A nanobody against the CipC-like antibiotic response protein

The target was the CipC-like antibiotic response protein: MGHDQSKQAHEAIYGDQPPHESSWTHELIGGAAGFAAMKAYEDHVRSTGQQVSHPLMKEMLAGFAAAEVDKLFETKGLDFLDREEAKRQAVQQAHAIAEEKYGPGGTFNG

The starting nanobody, numbered sequentially along its chain, was: QVQLVESGGGLVQAGGSLRLSCAASGSISNIYRMGWYRQAPGKERELVAAIYSSGRTKYADSVKGRFTISRDNAKNTVYLQMNSLKPEDTAVYYCNFVLRLSSGIYGRYEKYWGKGTPVTVSS

Modelled complex:
Amino acid sequence: MGHDQSKQAHEAIYGDQPPHESSWTHELIGGAAGFAAMKAYEDHVRSTGQQVSHPLMKEMLAGFAAAEVDKLFETKGLDFLDREEAKRQAVQQAHAIAEEKYGPGGTFNG
Amino acid sequence: QVQLVESGGGLVQAGGSLRLSCAASGSISNIYRMGWYRQAPGKERELVAAIYSSGRTKYADSVKGRFTISRDNAKNTVYLQMNSLKPEDTAVYYCNFVLRLSSGIYGRYEKYWGKGTPVTVSS
């Protein structure tokens, strides 16, 4: 899923009229949470003014993505879904978005 | 059309074991999840164990280490091995299958329930 599709997933879930939770998939959650993780990472860099290394960026994105998935599972009726698979896809998607947006080996510079 | 048939329930003394089975009949594909729930009188139905198409498993804290979920994909059958049974495990046990019938970012899930099989654990 590319940056634009993940942004659309994020807008769907966090917008005014999200789809009913019974239609949520790992892909929808992964795209939305992955995009949210990228935004949280960028906000962190902006607030600190600190460049991070590419490996640290990937760790931060994974942490933000996993935490967002946990938040969704704790607040939505998603009990039948595999939470760990949703986390795996969210982390994968956050990394893919960052590579697309910042280039291979790149990071966000503020 | 999917019909789920449970078996293996009954009366057992505390410390004993039971093995529940649940087989699906009919034409089924794309099983996403198989699982077991239970409901004791006066209590809400709770998840006991689940196994996902990936092979990943999930257990309620109250049964970890004592119960084991397994499956036979060729037979569309899920099992629950229940060891070291306690009176608190007394409930009606229901099997549950979840099928995913669509591709893409939005799902269409069909959920099927068995009629339940009673398990009574005497002290």

All structures and outcomes described here were predicted by computation, and none was verified by measurement.

The first mutant was Y32R+I105F+Y106H. The binder's Y32, in CDR1, lay against target H26, F80 and L81 and hydrogen-bonded to H26 and the D82 backbone. In CDR3, I105 touched target M1, E27 and L28, and Y106 touched target P19 and L28. The mutant's predicted grip was far looser than before. It could not be placed reliably on the target, and the starting nanobody remained the working design.

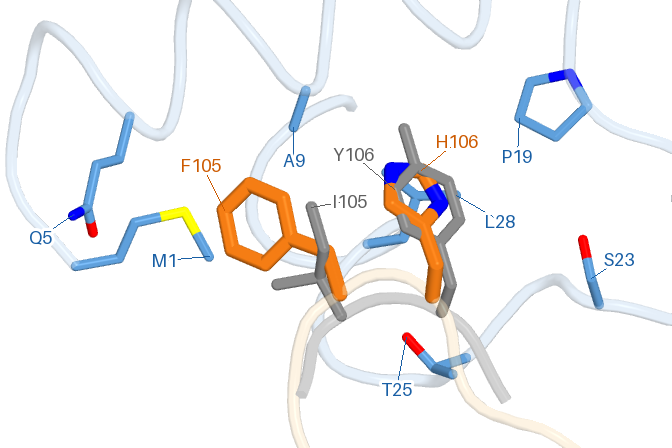
I105F and Y106H near target M1, P19 and L28, with old side chains gray, new ones orange and target residues blue. These views use one predicted model apiece and draw its polar contacts as dashes; the text counts only contacts that most of the models share.

In Y52S+I105P+Y109P, two tyrosines changed along with I105. Y52, in CDR2, had hydrogen-bonded to the backbone of target F80 and L81, and Y109, in CDR3, had rested against the same pair. The complex was predicted to form far less readily. No dependable structure emerged, but the prolines may have distorted CDR3, and proline lacks a backbone NH to donate.

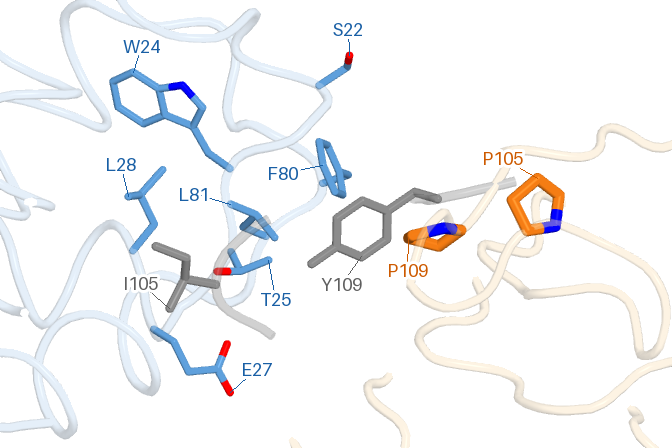
I105P and Y109P, overlaid on the earlier pose, near target T25, L28, F80 and L81.

R100K+Y109D replaced Y109 together with CDR3's R100, which touched target T25 and formed a salt bridge with E27. With these changes, the binder was expected to bind far less tightly, and its position was uncertain. Lysine kept the positive charge, so suspicion fell on burying an aspartate beside the target's nonpolar F80 and L81.

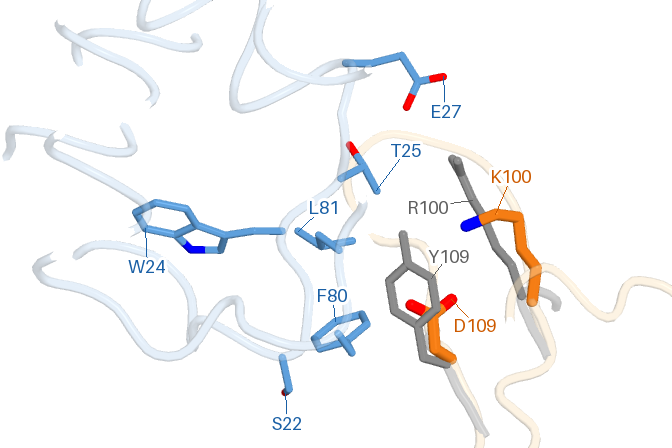
R100K and Y109D, overlaid on the earlier pose, near target E27, F80 and L81.

I105H+Y109K altered the binder's contacts with target L28 and with the F80 and L81 pair. In its presence, modelled binding was greatly diminished. No clear arrangement was found, though polar side chains plausibly suited both greasy patches poorly.

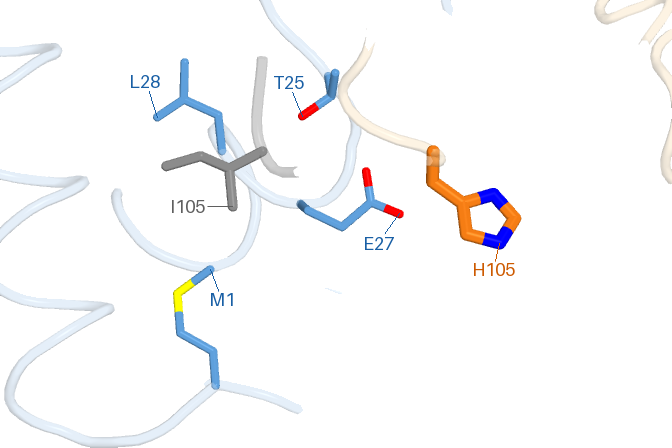
I105H, overlaid on the earlier pose, near target M1, E27 and L28.

Y52D+G107A+Y109H changed two tyrosines touching target L81, plus CDR3's G107, whose backbone hydrogen-bonded to that of target S23. The computed grip was much looser, with no trustworthy geometry to inspect. An aspartate at binder position 52 may have been repelled by target D82, against which the tyrosine had lain.

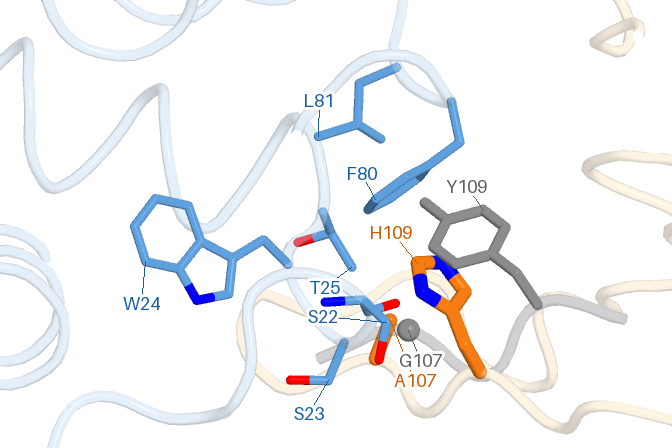
G107A and Y109H near target S23, W24, F80 and L81.

Y32G+R56K+I105V involved Y32, I105 and CDR2's R56, which formed a salt bridge with target D82 and touched E84. The complex was expected to form much less readily and could not be modelled with confidence. Losing the whole side chain at position 32 was a possible cause, inseparable from the other two changes.

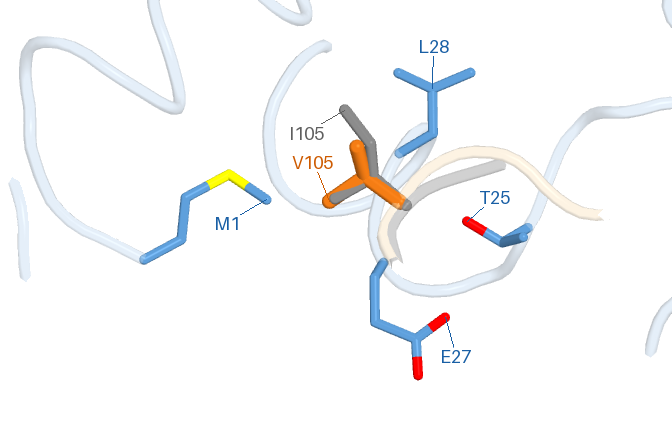
I105V near target M1, T25, E27 and L28.

R100K+Y109L returned to the binder residues facing target E27 and F80. With this pair, the binder was predicted to bind less tightly. K100 kept the salt bridge, and L109 touched target S23, W24, T25 and L81, but the binder shifted, and its Y32 lost hold of target F80 and D82. Leucine nevertheless fared better than aspartate had alongside the same K100, suggesting that position 109 preferred a nonpolar surface.

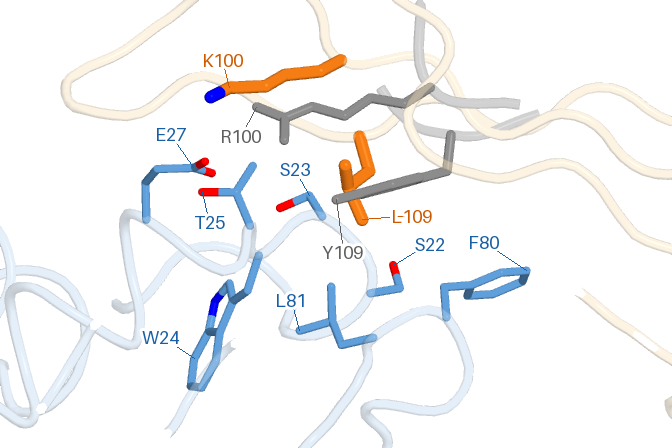
R100K and Y109L near target S23, W24, T25, E27 and L81.

In S54D+V98P+R100Y, the binder's S54 had only grazed target D82, and V98 target F80, while R100 had paired with target E27. Predicted binding was sharply diminished, and no reliable placement emerged. Repulsion between the new aspartate and target D82, or backbone strain from proline, could have contributed.

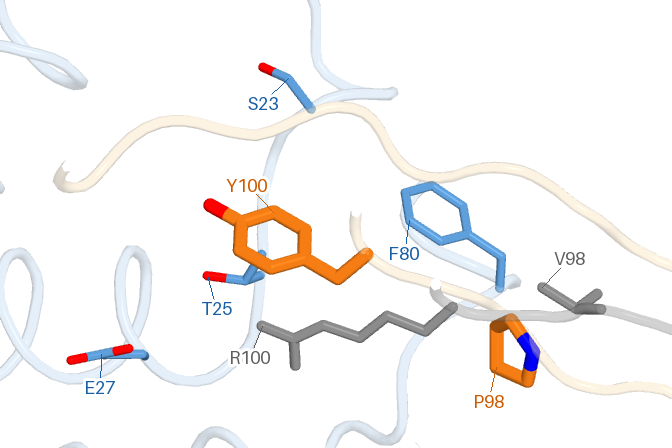
V98P and R100Y near target T25, E27 and F80.

Y52R+I105L+Y106G replaced the binder's ring beside target L81 and D82 and both residues touching target L28. The mutant's modelled grip was far looser. Its contacts could not be established, but removing two aromatic rings probably left too little surface to bury.

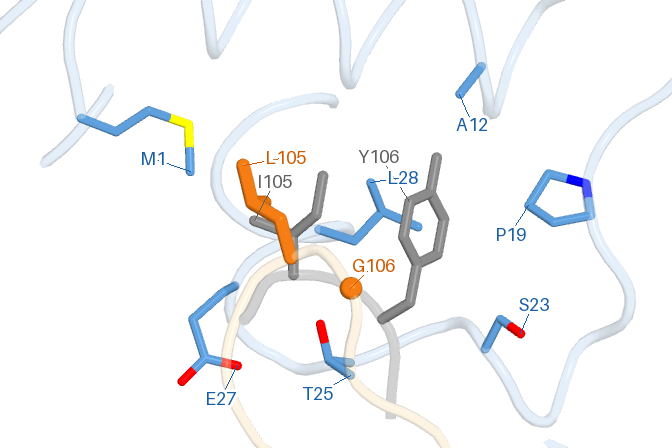
I105L and Y106G near target P19, E27 and L28.

Y52S+Y106Q+K111Y changed the same two tyrosines and CDR3's K111, which leaned on target F80. The complex was predicted to form far less readily, in no well-defined orientation. A new ring at position 111 apparently could not make up for those removed.

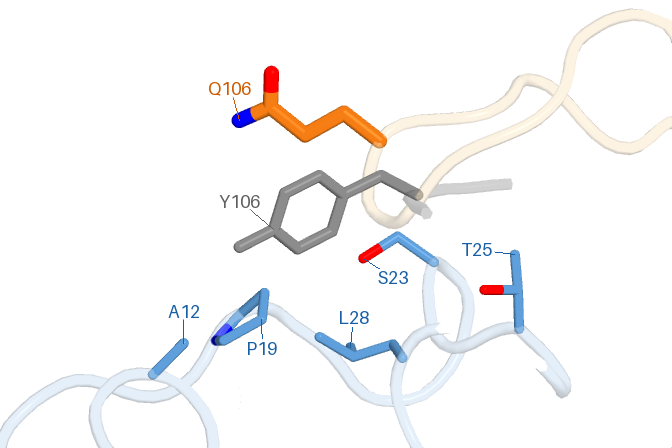
Y106Q, overlaid on the earlier pose, near target P19, S23 and L28.

R56K+G104D+I105V shortened R56 and I105, the partners of target D82 and L28, and replaced CDR3's G104, which brushed target T25 and E27. The binder was computed to bind less tightly. K56 kept the salt bridge, but D104 found no steady partner and V105 only skimmed target M1 and E27. The binder shifted and its Y32 lost several contacts, perhaps because CDR3 was less well anchored.

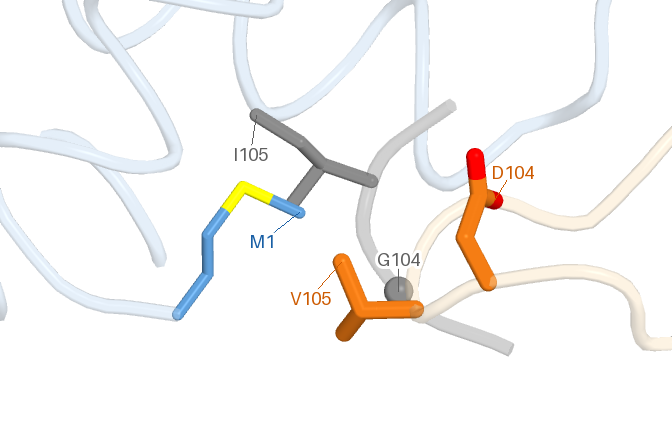
G104D and I105V near target M1, with the old binder overlaid on the new pose.

S53D+R56N lay wholly in CDR2, where S53 had no steady contact and R56 reached target D82 and E84. In its presence, predicted binding was enhanced, and this mutant became the working design. D53 made no lasting contact either, but N56 hydrogen-bonded to target D82, as did the binder's S54. The binder's K58 gained a bond to the target D79 backbone, although Y32 lost its bond to target H26. Short polar groups may have let CDR2 settle closer, but neither change was tested alone.

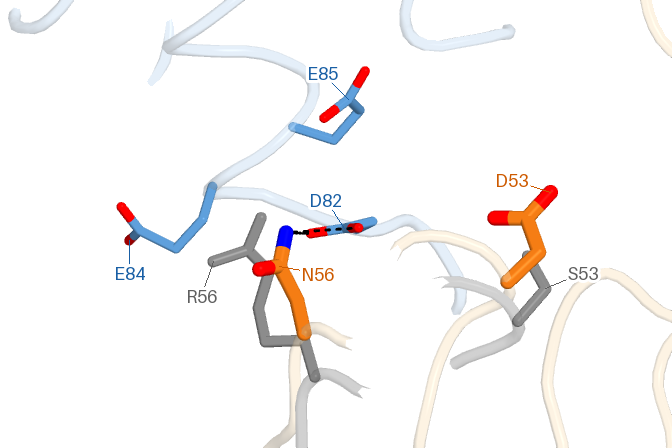
S53D and R56N near target D82, E84 and E85.

Y32W+K58Y+G104A was built on that design, in which Y32 touched target H26 and L81, K58 bonded to target D79, and G104 lay lightly against target T25 and E27. The predicted grip was far looser than before. W32 bonded to the target F80 backbone, Y58 had no steady contact, and A104 only grazed target T25. The binder's Y52 lost its own bond to target F80, suggesting that the bulky tryptophan had displaced it.

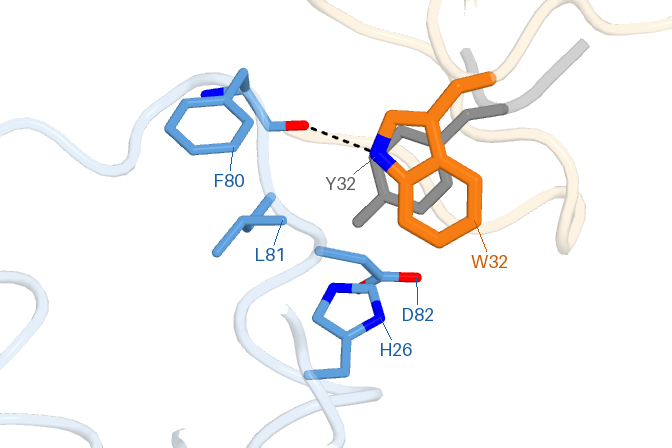
Y32W near target H26, F80, L81 and D82.

I31V+Y52R+I105G altered CDR1's I31, which had no regular partner, Y52, which lay along target F80 to D82, and I105, which met target T25 and L28. The complex was expected to form much less readily. No credible structure resulted, but losing nonpolar bulk in two loops at once was a likely cause.

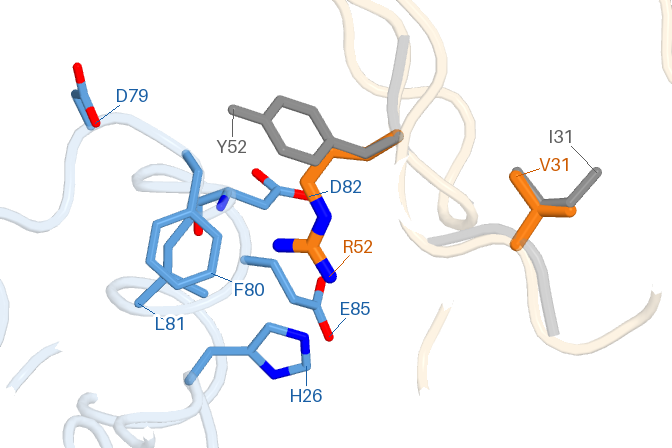
I31V and Y52R, overlaid on the earlier pose, near target H26, F80, L81 and D82.

I105W+Y106F+G107A changed consecutive CDR3 residues. I105 had touched target L28, Y106 target P19 and L28, and G107 the target S23 backbone. With these changes, the binder was predicted to bind more tightly, and all three entered the working design. W105 spread across target M1, Q5, Q8, A9 and L28 while its backbone bonded to T25. F106 added contacts with target S23 and W24, and A107 kept the backbone bond. The broad indole probably covered helical surface beyond isoleucine's reach, although the gain belonged to the three changes together.

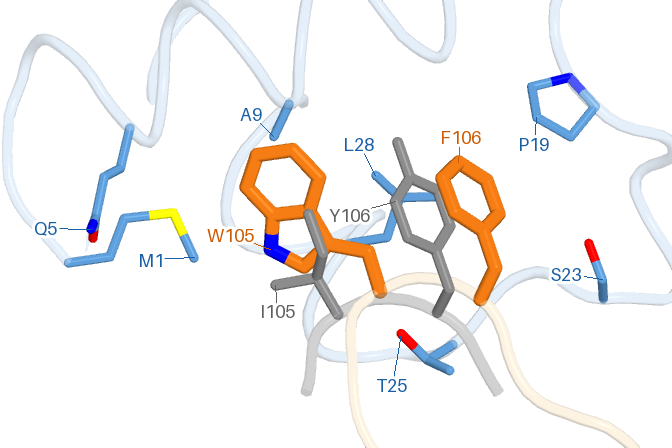
I105W and Y106F near target M1, Q5, A9, P19 and L28.

R33F+W105L+A107Y replaced that tryptophan, the alanine bonded to target S23, and CDR1's R33, which rested on target F80. Modelled binding was greatly diminished, and the binder had no assured position. Leucine may have covered too little of the target, or tyrosine may have crowded the backbone pairing.

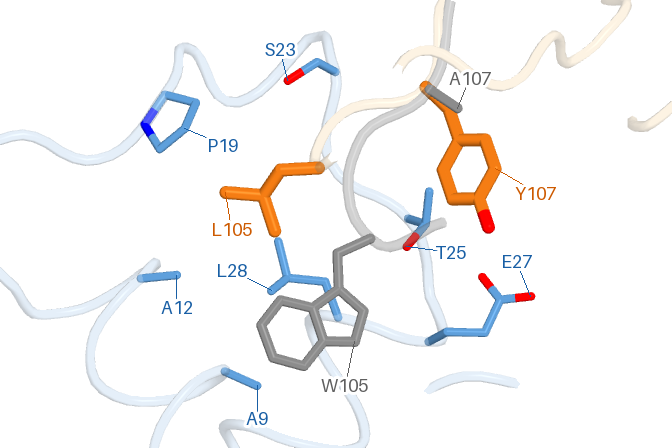
W105L and A107Y, overlaid on the earlier pose, near target A9, S23 and L28.

In S54G+G104Q, the binder's S54 had hydrogen-bonded to target D82, and the G104 backbone to target T25. The computed grip was looser than before. Q104 preserved the backbone bond, whereas G54 lost steady contact, so the missing serine hydroxyl seemed the likelier cause.

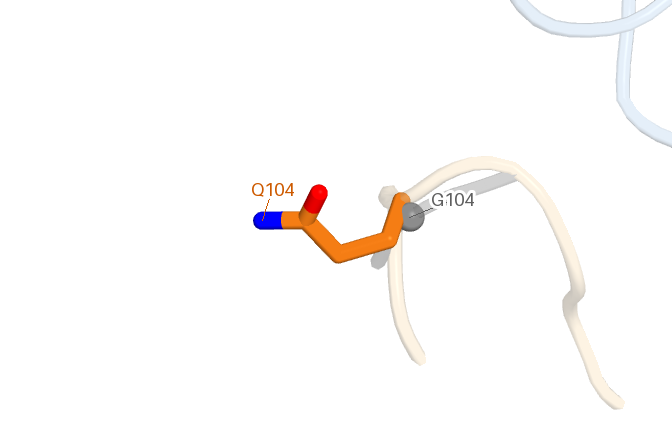
G104Q, with no target residue near enough to be drawn.

Y52V+R100D+W105T replaced the binder's rings at target L81 and L28 and the arginine paired with target E27. The complex was predicted to form far less readily, and its geometry was unresolved. Smaller side chains probably exposed both patches, while the aspartate may have repelled target E27.

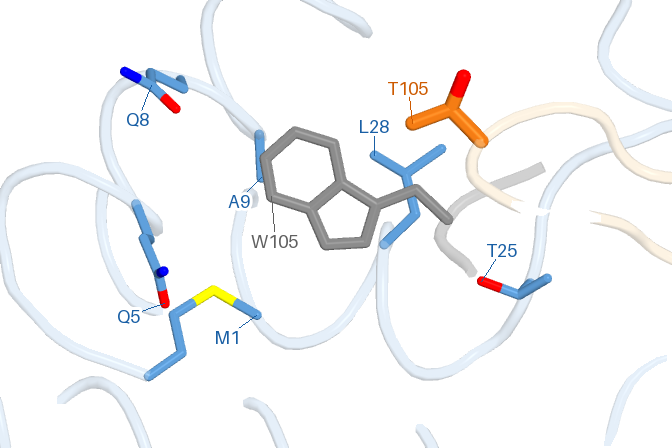
W105T, overlaid on the earlier pose, near target M1, Q5, Q8, A9 and L28.

In Y32H+Y52F+R100Q, Y32 had hydrogen-bonded to target H26 and D82, Y52 to the target F80 and L81 backbone, and R100 had bridged to target E27. The binder was expected to bind more tightly, and this mutant became the working design. H32 now bonded to the target F80 backbone, F52 stayed against target L81 and D82, and Q100 merely brushed target T25, while W105 gained contact with target E27. The ring at position 52 seemingly mattered more than its hydroxyl, but the contacts alone did not explain the gain.

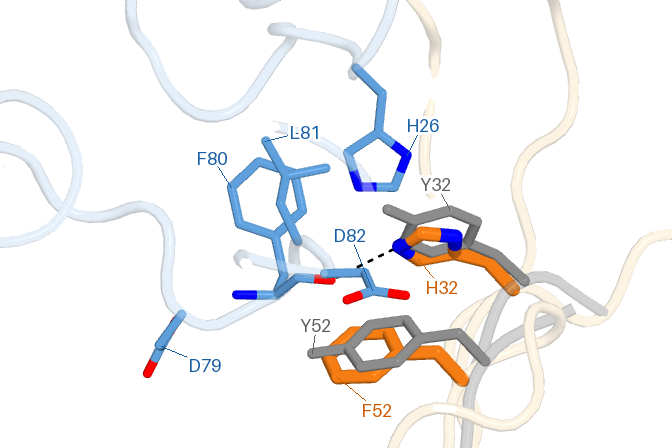
Y32H and Y52F near target H26, F80, L81 and D82.

The best design overall, predicted to bind far better than the start, thus carried Y32H+Y52F+S53D+R56N+R100Q+I105W+Y106F+G107A: QVQLVESGGGLVQAGGSLRLSCAASGSISNIHRMGWYRQAPGKERELVAAIFDSGNTKYADSVKGRFTISRDNAKNTVYLQMNSLKPEDTAVYYCNFVLQLSSGWFARYEKYWGKGTPVTVSS

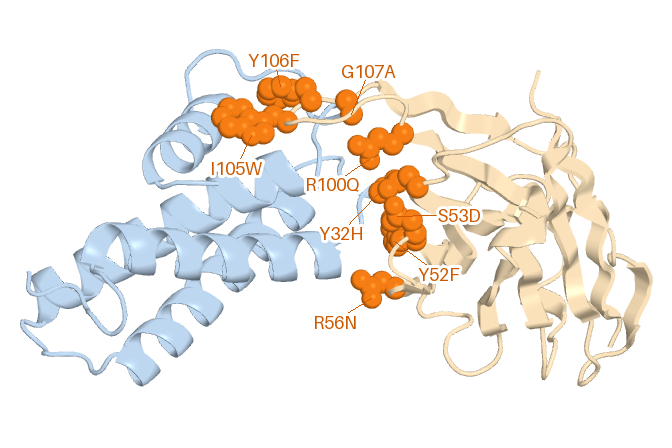
The whole final complex, with the target pale blue, the binder pale orange and side chains that differ from the start as orange spheres.

The predictions favored a binder that held two regions of this target. Against the target's N-terminal region, from M1 to L28, they favored large aromatic side chains in CDR3, tryptophan at 105 and phenylalanine at 106. These were flanked by the small G104 and A107, whose backbones bonded to target T25 and S23. Around the target's F80 to D82 loop, they favored aromatic rings at binder positions 52 and 109, H32 and R33 beside target F80, and short hydrogen-bond donors, S54 and N56, for target D82. Neither original salt bridge had to be kept.

Because the changes always came in groups, the evidence against any single one was indirect. With that caution, the predictions disfavored removing the rings at binder positions 52, 106 and 109, shrinking 105, enlarging 104, dropping the hydroxyl at 54, putting proline in CDR3, and placing acidic side chains directly against target E27 or D82.